The target was a D-alanyl-D-alanine carboxypeptidase-like protein.

Target sequence: MTDWPSQAGVRSYFGEPGSAQATAGIVELAYPMKIAWDKKQIIKRFRCHAKVQAPIQRIFQKTLAHYGADGVAKLGLDIFGGCYNFRPMRGAKTWSMHAYGIAVDLDPENNQLKWGRDRARFAKPEYEAFWKIVEGEGALSLGRAKNYDWMHFQFARV

Starting minibinder sequence: MDISELLQSNSEDMDGYLAKTAKFARERKMSKKSARVMFMYLAQQYFADLLEASEDFSGEITEENAEEIDQSFEAFYKKFLGQ

Computed backbone of the complex, before any changes:
């Protein structure tokens, strides 16, 4: 199992936020995804940090293998919110995990920031297999770890 | 549709950020439904940053900060619909 850094260690491990490495990885998606705010727009790839490209690719390959094409669509596991975005956290001197290209957001409309286990789509039992696939690559679900932001997984421990 | 420029905006003024977001949606002729989902994501990223920047944030959504997030989100959403 890959042992990813804590959030405090991400700069040392992944390099500077917004660096060339943060977008050097290209995930070739095992299945097409829809853009969350424009579901007519289909993507087949997205950029990420070079070091997390392979594990992200495996996550979605295993997700497709487990749920099938109809399953991923039915469950909204094909709704893409974002990965790389070079931005500081507003109001802070720290950087978003997205600035390192190591965080992925899926289906934000149905997994809103403050929603916990009683409401978030990805907290439901049918998503247990998805989260085990994610955690099998050593990535962290914010929802499972902190019970908020269930859309988000990342390659850094909290 | 790539919204990176909106996410990367350094506007410290929420009204300015909202105006930029509305201009973006108009320029791309986004449907009302699509613009709503885009704004929801942008607002959630904005408030997640503010929440995590707070010196008192324990990494949990409390009853108090959940209410604050709801009020702020509703206010911004109403302003967005008016533009």
């Amino acid at each position: 199992m890959t042992d990813w850094p804590s959030q405090a260690g991400v700069r040392s491990y992944f390099g500077e936020p917004g660096s060339a490495q943060a977008t050097a990885g290209i995930v070739e998606l095992a299945y097409p995804m829809k853009i969350a705010w424009d579901k007519k727009q289909i993507i087949k790839r997205f950029r990420c940090h070079a070091k997390v490209q392979a594990p992200i690719q495996r996550i979605f390959q295993k997700t497709l293998a487990h749920y099938g094409a109809d399953g991923v669509a039915k469950l909204g596991l094909d709704i893409f919110g974002g990965c790389y975005n070079f931005r500081p956290m507003r109001g802070a001197k720290t950087w978003s995990m997205h600035a390192y290209g190591i965080a992925v957001d899926l289906d934000p409309e149905n997994n809103q920031l403050k929603w916990g286990r009683d409401r978030a789509r990805f907290a439901k039992p049918e998503y247990e297999a998805f989260w085990k696939i994610v955690e099998g690559e050593g990535a962290l679900s914010l929802g499972r770890a902190k019970n908020y932001d269930w859309m988000h997984f990342q390659f850094a421990r909290v | 549709m790539d919204i990176s420029e909106l996410l990367q905006s350094n506007s410290e003024d929420m009204d300015g950020y909202l105006a930029k977001t509305a201009k973006f949606a108009r320029e791309r002729k986004m449907s009302k439904k699509s613009a709503r989902v885009m704004f929801m994501y942008l607002a959630q990223q904005y408030f997640a940053d503010l929440l995590e920047a707070s010196e008192d944030f324990s990494g949990e959504i409390t009853e108090e900060n959940a209410e604050e997030i709801d009020q702020s989100f509703e206010a911004f959403y109403k302003k967005f619909l008016g533009q």

All structures and binding effects described here were predicted by computation, and none should be taken as an experimental result.

Trial 1 introduced L42->N and A53->D in the binder's second helix, and the pair was predicted to improve binding. A53 had rested against target G91 and A92, whereas D53 hydrogen-bonded to target T94. Position 42 had no persistent target contact in either form. The new polar anchor was the likelier contributor, although neither mutation was tested alone. Both entered the baseline.

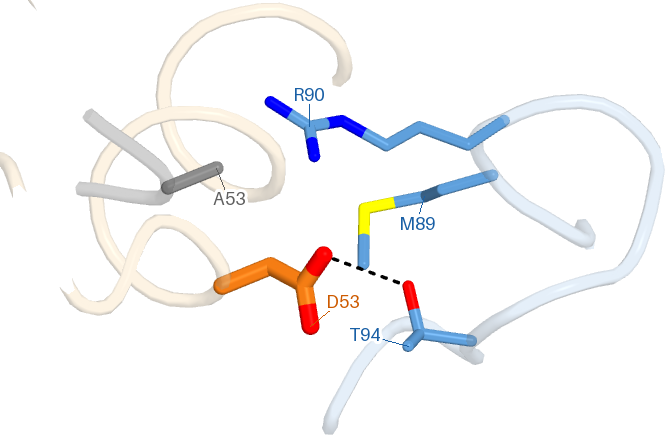
A53->D near target M89, R90 and T94, with the old binder overlaid on the new pose; old side chains are gray, new ones orange and target residues blue. The close-ups each come from a single predicted structure, whose polar contacts are dashed; the discussion ignores those that don't recur across predictions.

In trial 2, S34->W and A48->F, both in the second helix, were predicted to impair binding severely. S34 had hydrogen-bonded to the backbone of target W37, and A48 had grazed target L113 and D149. The variant could not be placed reliably on the target. Aromatic rings may have been too large for one or both sites, and the baseline was kept.

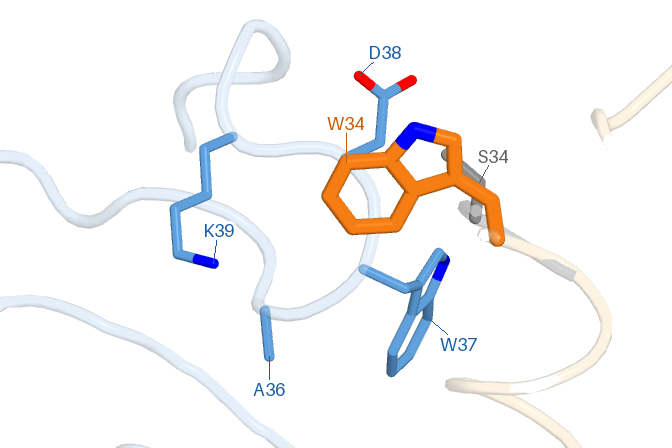
S34->W near target A36, W37, D38 and K39, overlaid on the earlier design's pose.

Trial 3 tested Y17->F in the first helix. It was predicted to impair binding and was not retained. The ring still lay against target R87, but removing the hydroxyl eliminated a hydrogen bond to target N85, which probably mattered in this baseline.

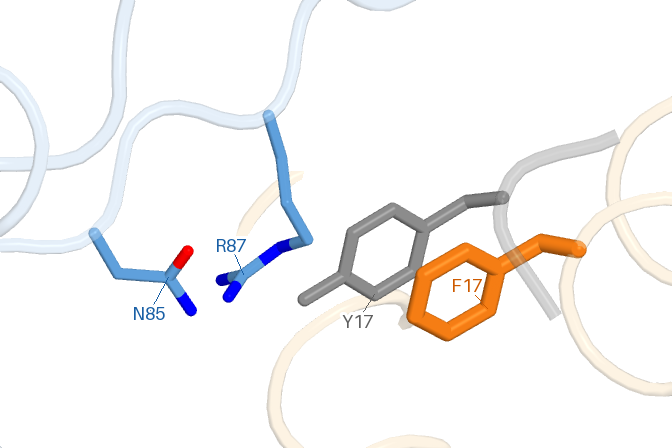
Y17->F beside target N85 and R87.

Trial 4 combined M30->W with Y41->F, which were predicted to impair binding greatly; both were discarded. In a binder loop, W30 made fuller contact with target W37 than methionine had. In the second helix, F41 kept the tyrosine's contacts with target W37, G81, D105, P108 and M151 but lost its hydrogen bond to D105. Leaving that carboxylate without its partner was a plausible cost, though the mutations were not separated.

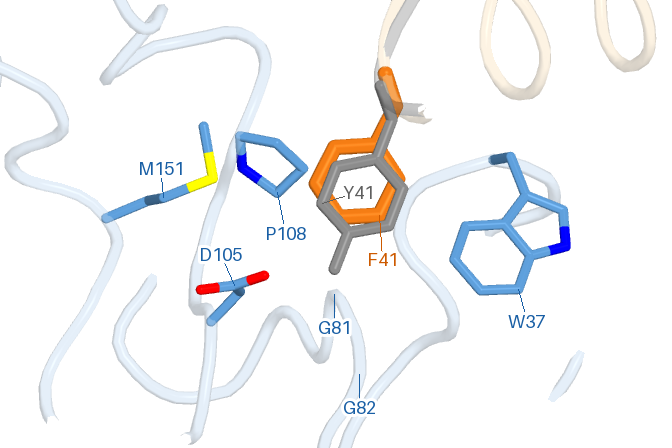
Y41->F among target W37, G81, G82, D105, P108 and M151.

N10->S, D13->S, L51->F and D70->E made up trial 5 and were predicted to impair binding sharply. In the baseline, first-helix N10 and D13 touched target R90, the former only lightly. Second-helix L51 met target Y148, and third-helix D70 formed a salt bridge with target K114. With no dependable model of the new complex, the loss could not be assigned to any one mutation, and none was kept.

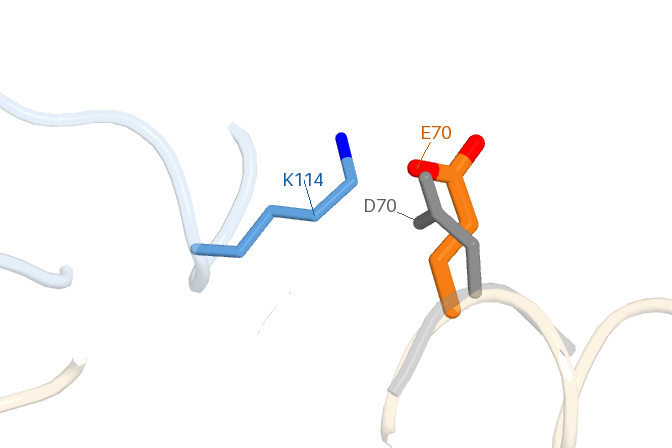
D70->E beside target K114.

For A48->Q in trial 6, the prediction was impaired binding, so alanine stayed. Glutamine pressed more fully against target L113, but binder D49 next door lost its hydrogen bond to target S96. Together with the phenylalanine variant of trial 2, this suggested that a larger side chain here disturbed the seating of the helix.

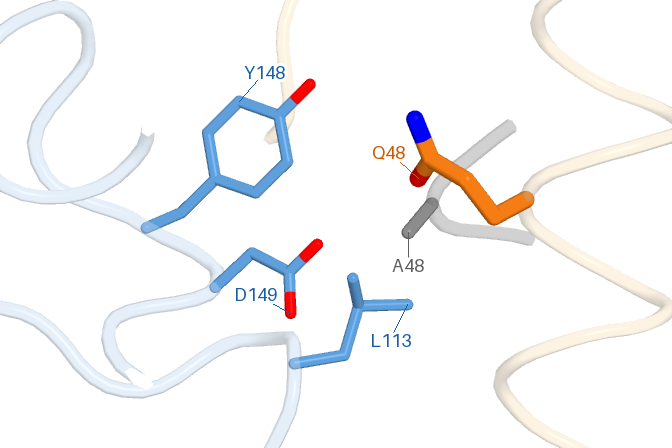
A48->Q near target L113, Y148 and D149.

Trial 7 made the mutation F57->A in the loop after the second helix and was predicted to impair binding. F57 had only brushed target Y148, and alanine had no lasting target contact. So light a contact did not fully explain the result; the ring may also have supported the loop. The baseline was unchanged.

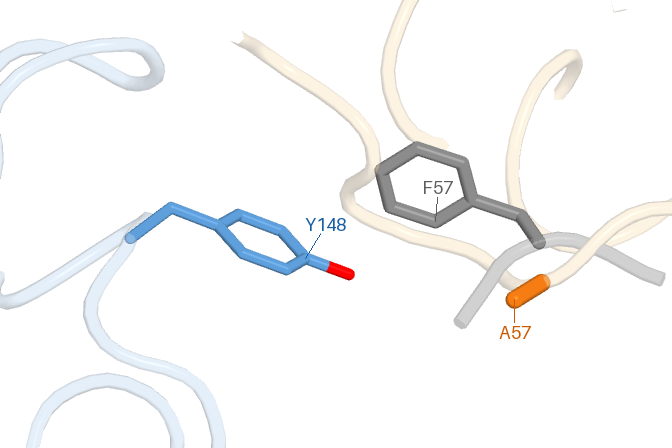
F57->A near target Y148.

Trial 8 paired S34->M with V37->L, and a large impairment of binding was predicted. Binder V37 had fitted against target W37 and E109, close to the hydrogen bond from binder S34. No reliable pose emerged, and the pair was dropped. As in trial 2, serine had given way to a larger residue without a hydroxyl, but the second mutation again left the cause uncertain.

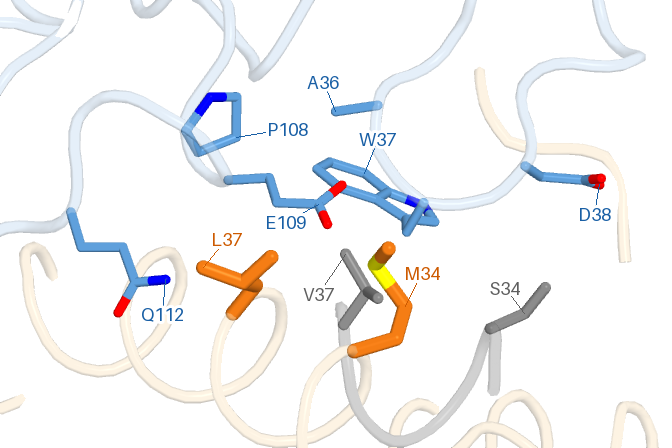
V37->L and S34->M near target A36, W37, D38, P108, E109 and Q112.

In trial 9, Q44->D in the second helix was predicted to improve binding greatly. Glutamine had contacted target Q112 and L113 and hydrogen-bonded to the L113 backbone. Aspartate retained that bond and lay against L113 and target M151. Its shorter, charged side chain may have made a better acceptor for the backbone amide while letting the helix settle closer. Elsewhere, binder E55 gained a salt bridge to target K93, and binder I69 reached target K114. This variant became the baseline.

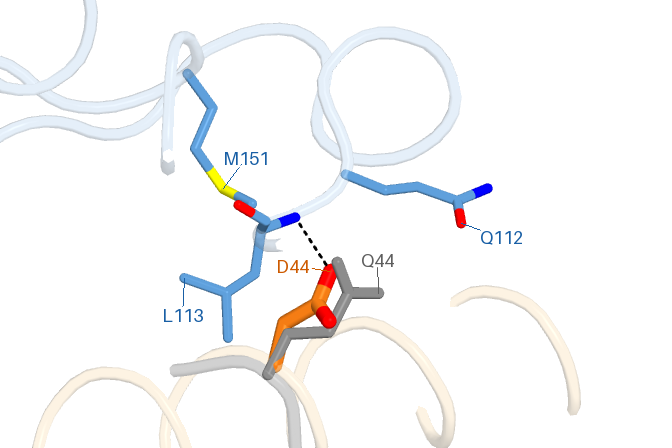
Q44->D among target Q112, L113 and M151.

Trial 10 brought together Y17->K, D49->H, D53->S and D70->S. The set was predicted to impair binding heavily and was rejected. K17 scarcely reached target R87, against which the tyrosine had rested. H49 hydrogen-bonded to the backbone of target T94 and S96 but lacked the aspartate's salt bridge to R87. S53 kept a hydrogen bond to T94 while losing those to the backbone of target K93 and T94. S70 gave up the salt bridge to target K114, and the whole binder shifted. Removing acids and adding a lysine probably suited this basic surface poorly.

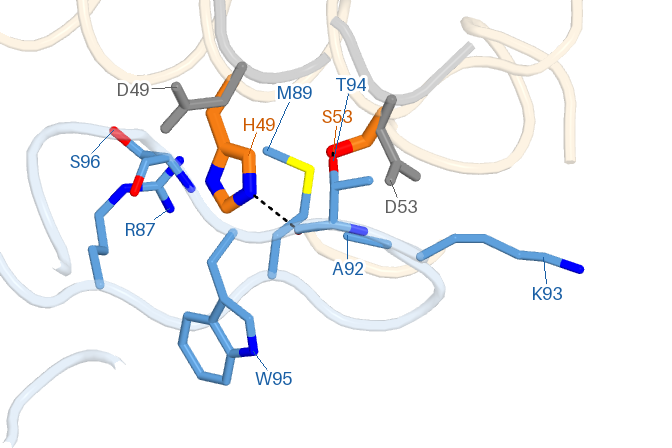
D49->H and D53->S near target R87, M89, A92, K93, T94, W95 and S96.

Y17->F, F24->E, M38->F and Q45->L, applied together in trial 11, were predicted to improve binding. In the second helix, L45 preserved the hydrogen bond from its own backbone to target R87 and added packing against that arginine, while F38 took over the methionine's contact with target W37. First-helix position 24 remained without regular target contact. F17 stayed against R87; unlike in trial 3, the baseline tyrosine no longer had a hydrogen bond to target N85 to lose. Added nonpolar contact may have helped, but no mutation could be credited individually. All were carried forward.

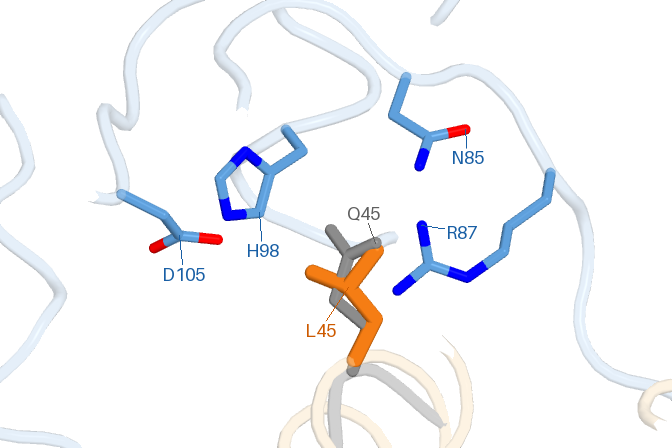
Q45->L near target N85, R87, H98 and D105.

Trial 12 comprised F38->D, L45->Y, D49->S and F57->I, and was predicted to impair binding substantially. D38 placed a charge against the ring of target W37. Y45 left target R87, contacting target N85, M89, S96 and H98 instead and hydrogen-bonding to the N85 backbone. S49 lost both the salt bridge to R87 and the hydrogen bond to S96, and I57 lost touch with target Y148. The new contacts apparently did not offset these losses, so the baseline stood.

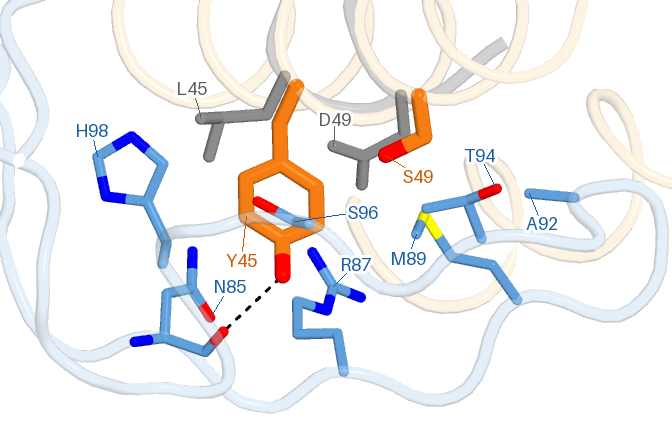
L45->Y and D49->S near target N85, R87, M89, A92, T94, S96 and H98.

In trial 13, Y46->N and E60->N were predicted to impair binding severely, and neither was adopted. Second-helix Y46 had lain against target M89, whereas loop residue E60 had no consistent target contact. The variant could not be positioned with confidence. Loss of the ring was the more obvious suspect, though this trial could not establish it.

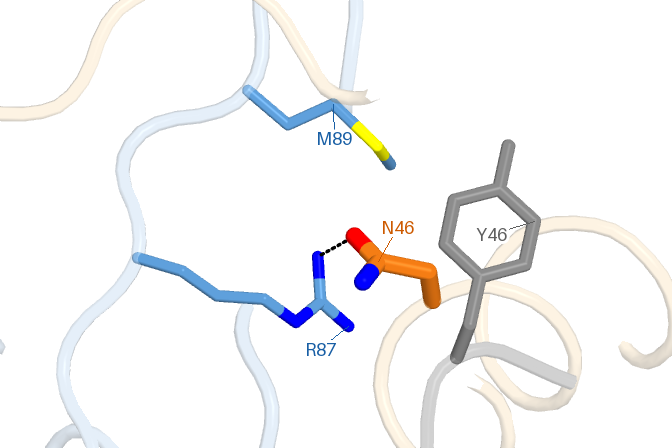
Y46->N near target R87 and M89.

Trial 14 tested G16->A in the first helix with S58->G in a loop. Binding was predicted to be impaired, and the baseline was retained. Neither position made sustained target contact before or after, so any effect was probably indirect. Binder D49 lost its hydrogen bond to target S96, and binder L51 and F57 parted from target L113 and Y148, respectively.

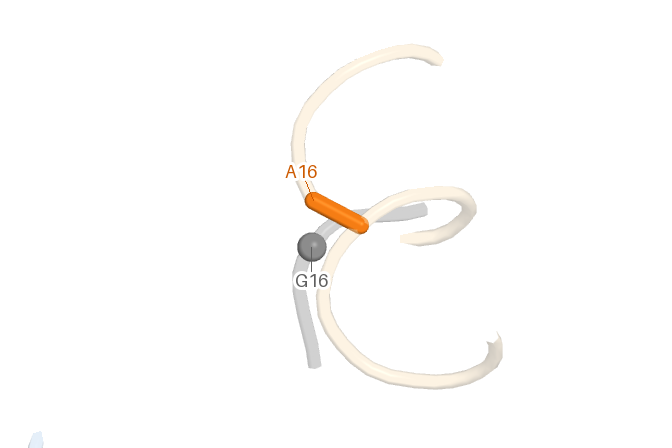
G16->A, with no target residue close enough to be drawn.

Trial 15 applied Y46->N alone, which was predicted to impair binding greatly and was not kept. Again no trustworthy pose was obtained, so this mutation was sufficient to account for trial 13. A small, polar asparagine presumably could not replace the ring against target M89, or any support it gave the binder's fold.

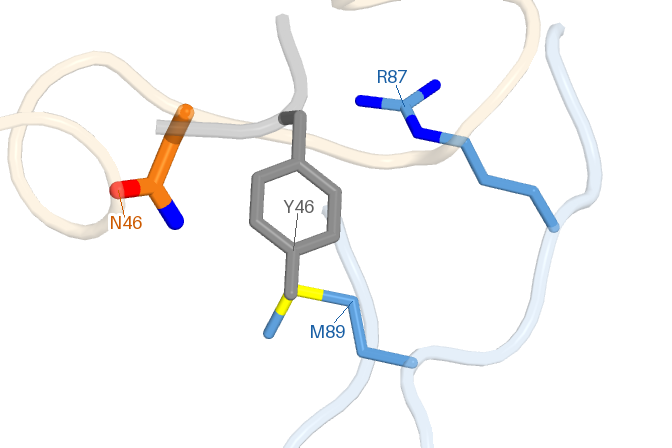
Y46->N near target R87 and M89, overlaid on the earlier design's pose.

The best design was that of trial 11, carrying Y17->F, F24->E, M38->F, L42->N, Q44->D, Q45->L and A53->D. Its interface was modelled with confidence, and it was predicted to bind far better than the starting design.

Final minibinder sequence: MDISELLQSNSEDMDGFLAKTAKEARERKMSKKSARVFFMYNADLYFADLLEDSEDFSGEITEENAEEIDQSFEAFYKKFLGQ

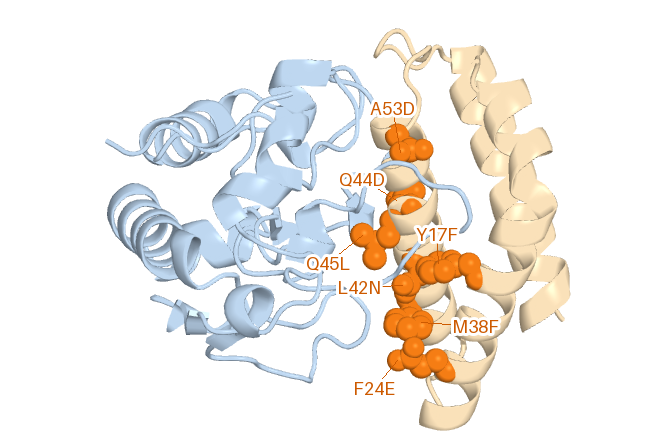
The final complex, with the target in pale blue, the binder in pale orange and side chains that differ from the start as orange spheres.

Overall, the predictions favored an interface carried by the binder's second helix. Single mutations gave the clearest preferences: aspartate at 44 for the backbone of target L113, tyrosine at 46 against target M89, a small residue at 48, and phenylalanine at 57 near target Y148. Combined mutations pointed less firmly to aspartates at 49, 53 and 70, facing target R87, T94 and K114, respectively. They also supported a tyrosine at 41 bonding to target D105, compact S34 and V37 with nonpolar F38 around target W37, and leucine at 45 with an aromatic ring at 17 against target R87. The predictions argued against enlarging positions 34 and 48, stripping acids from the basic surface, shrinking the rings at 46 and 57, and removing hydroxyls that were making hydrogen bonds to the target.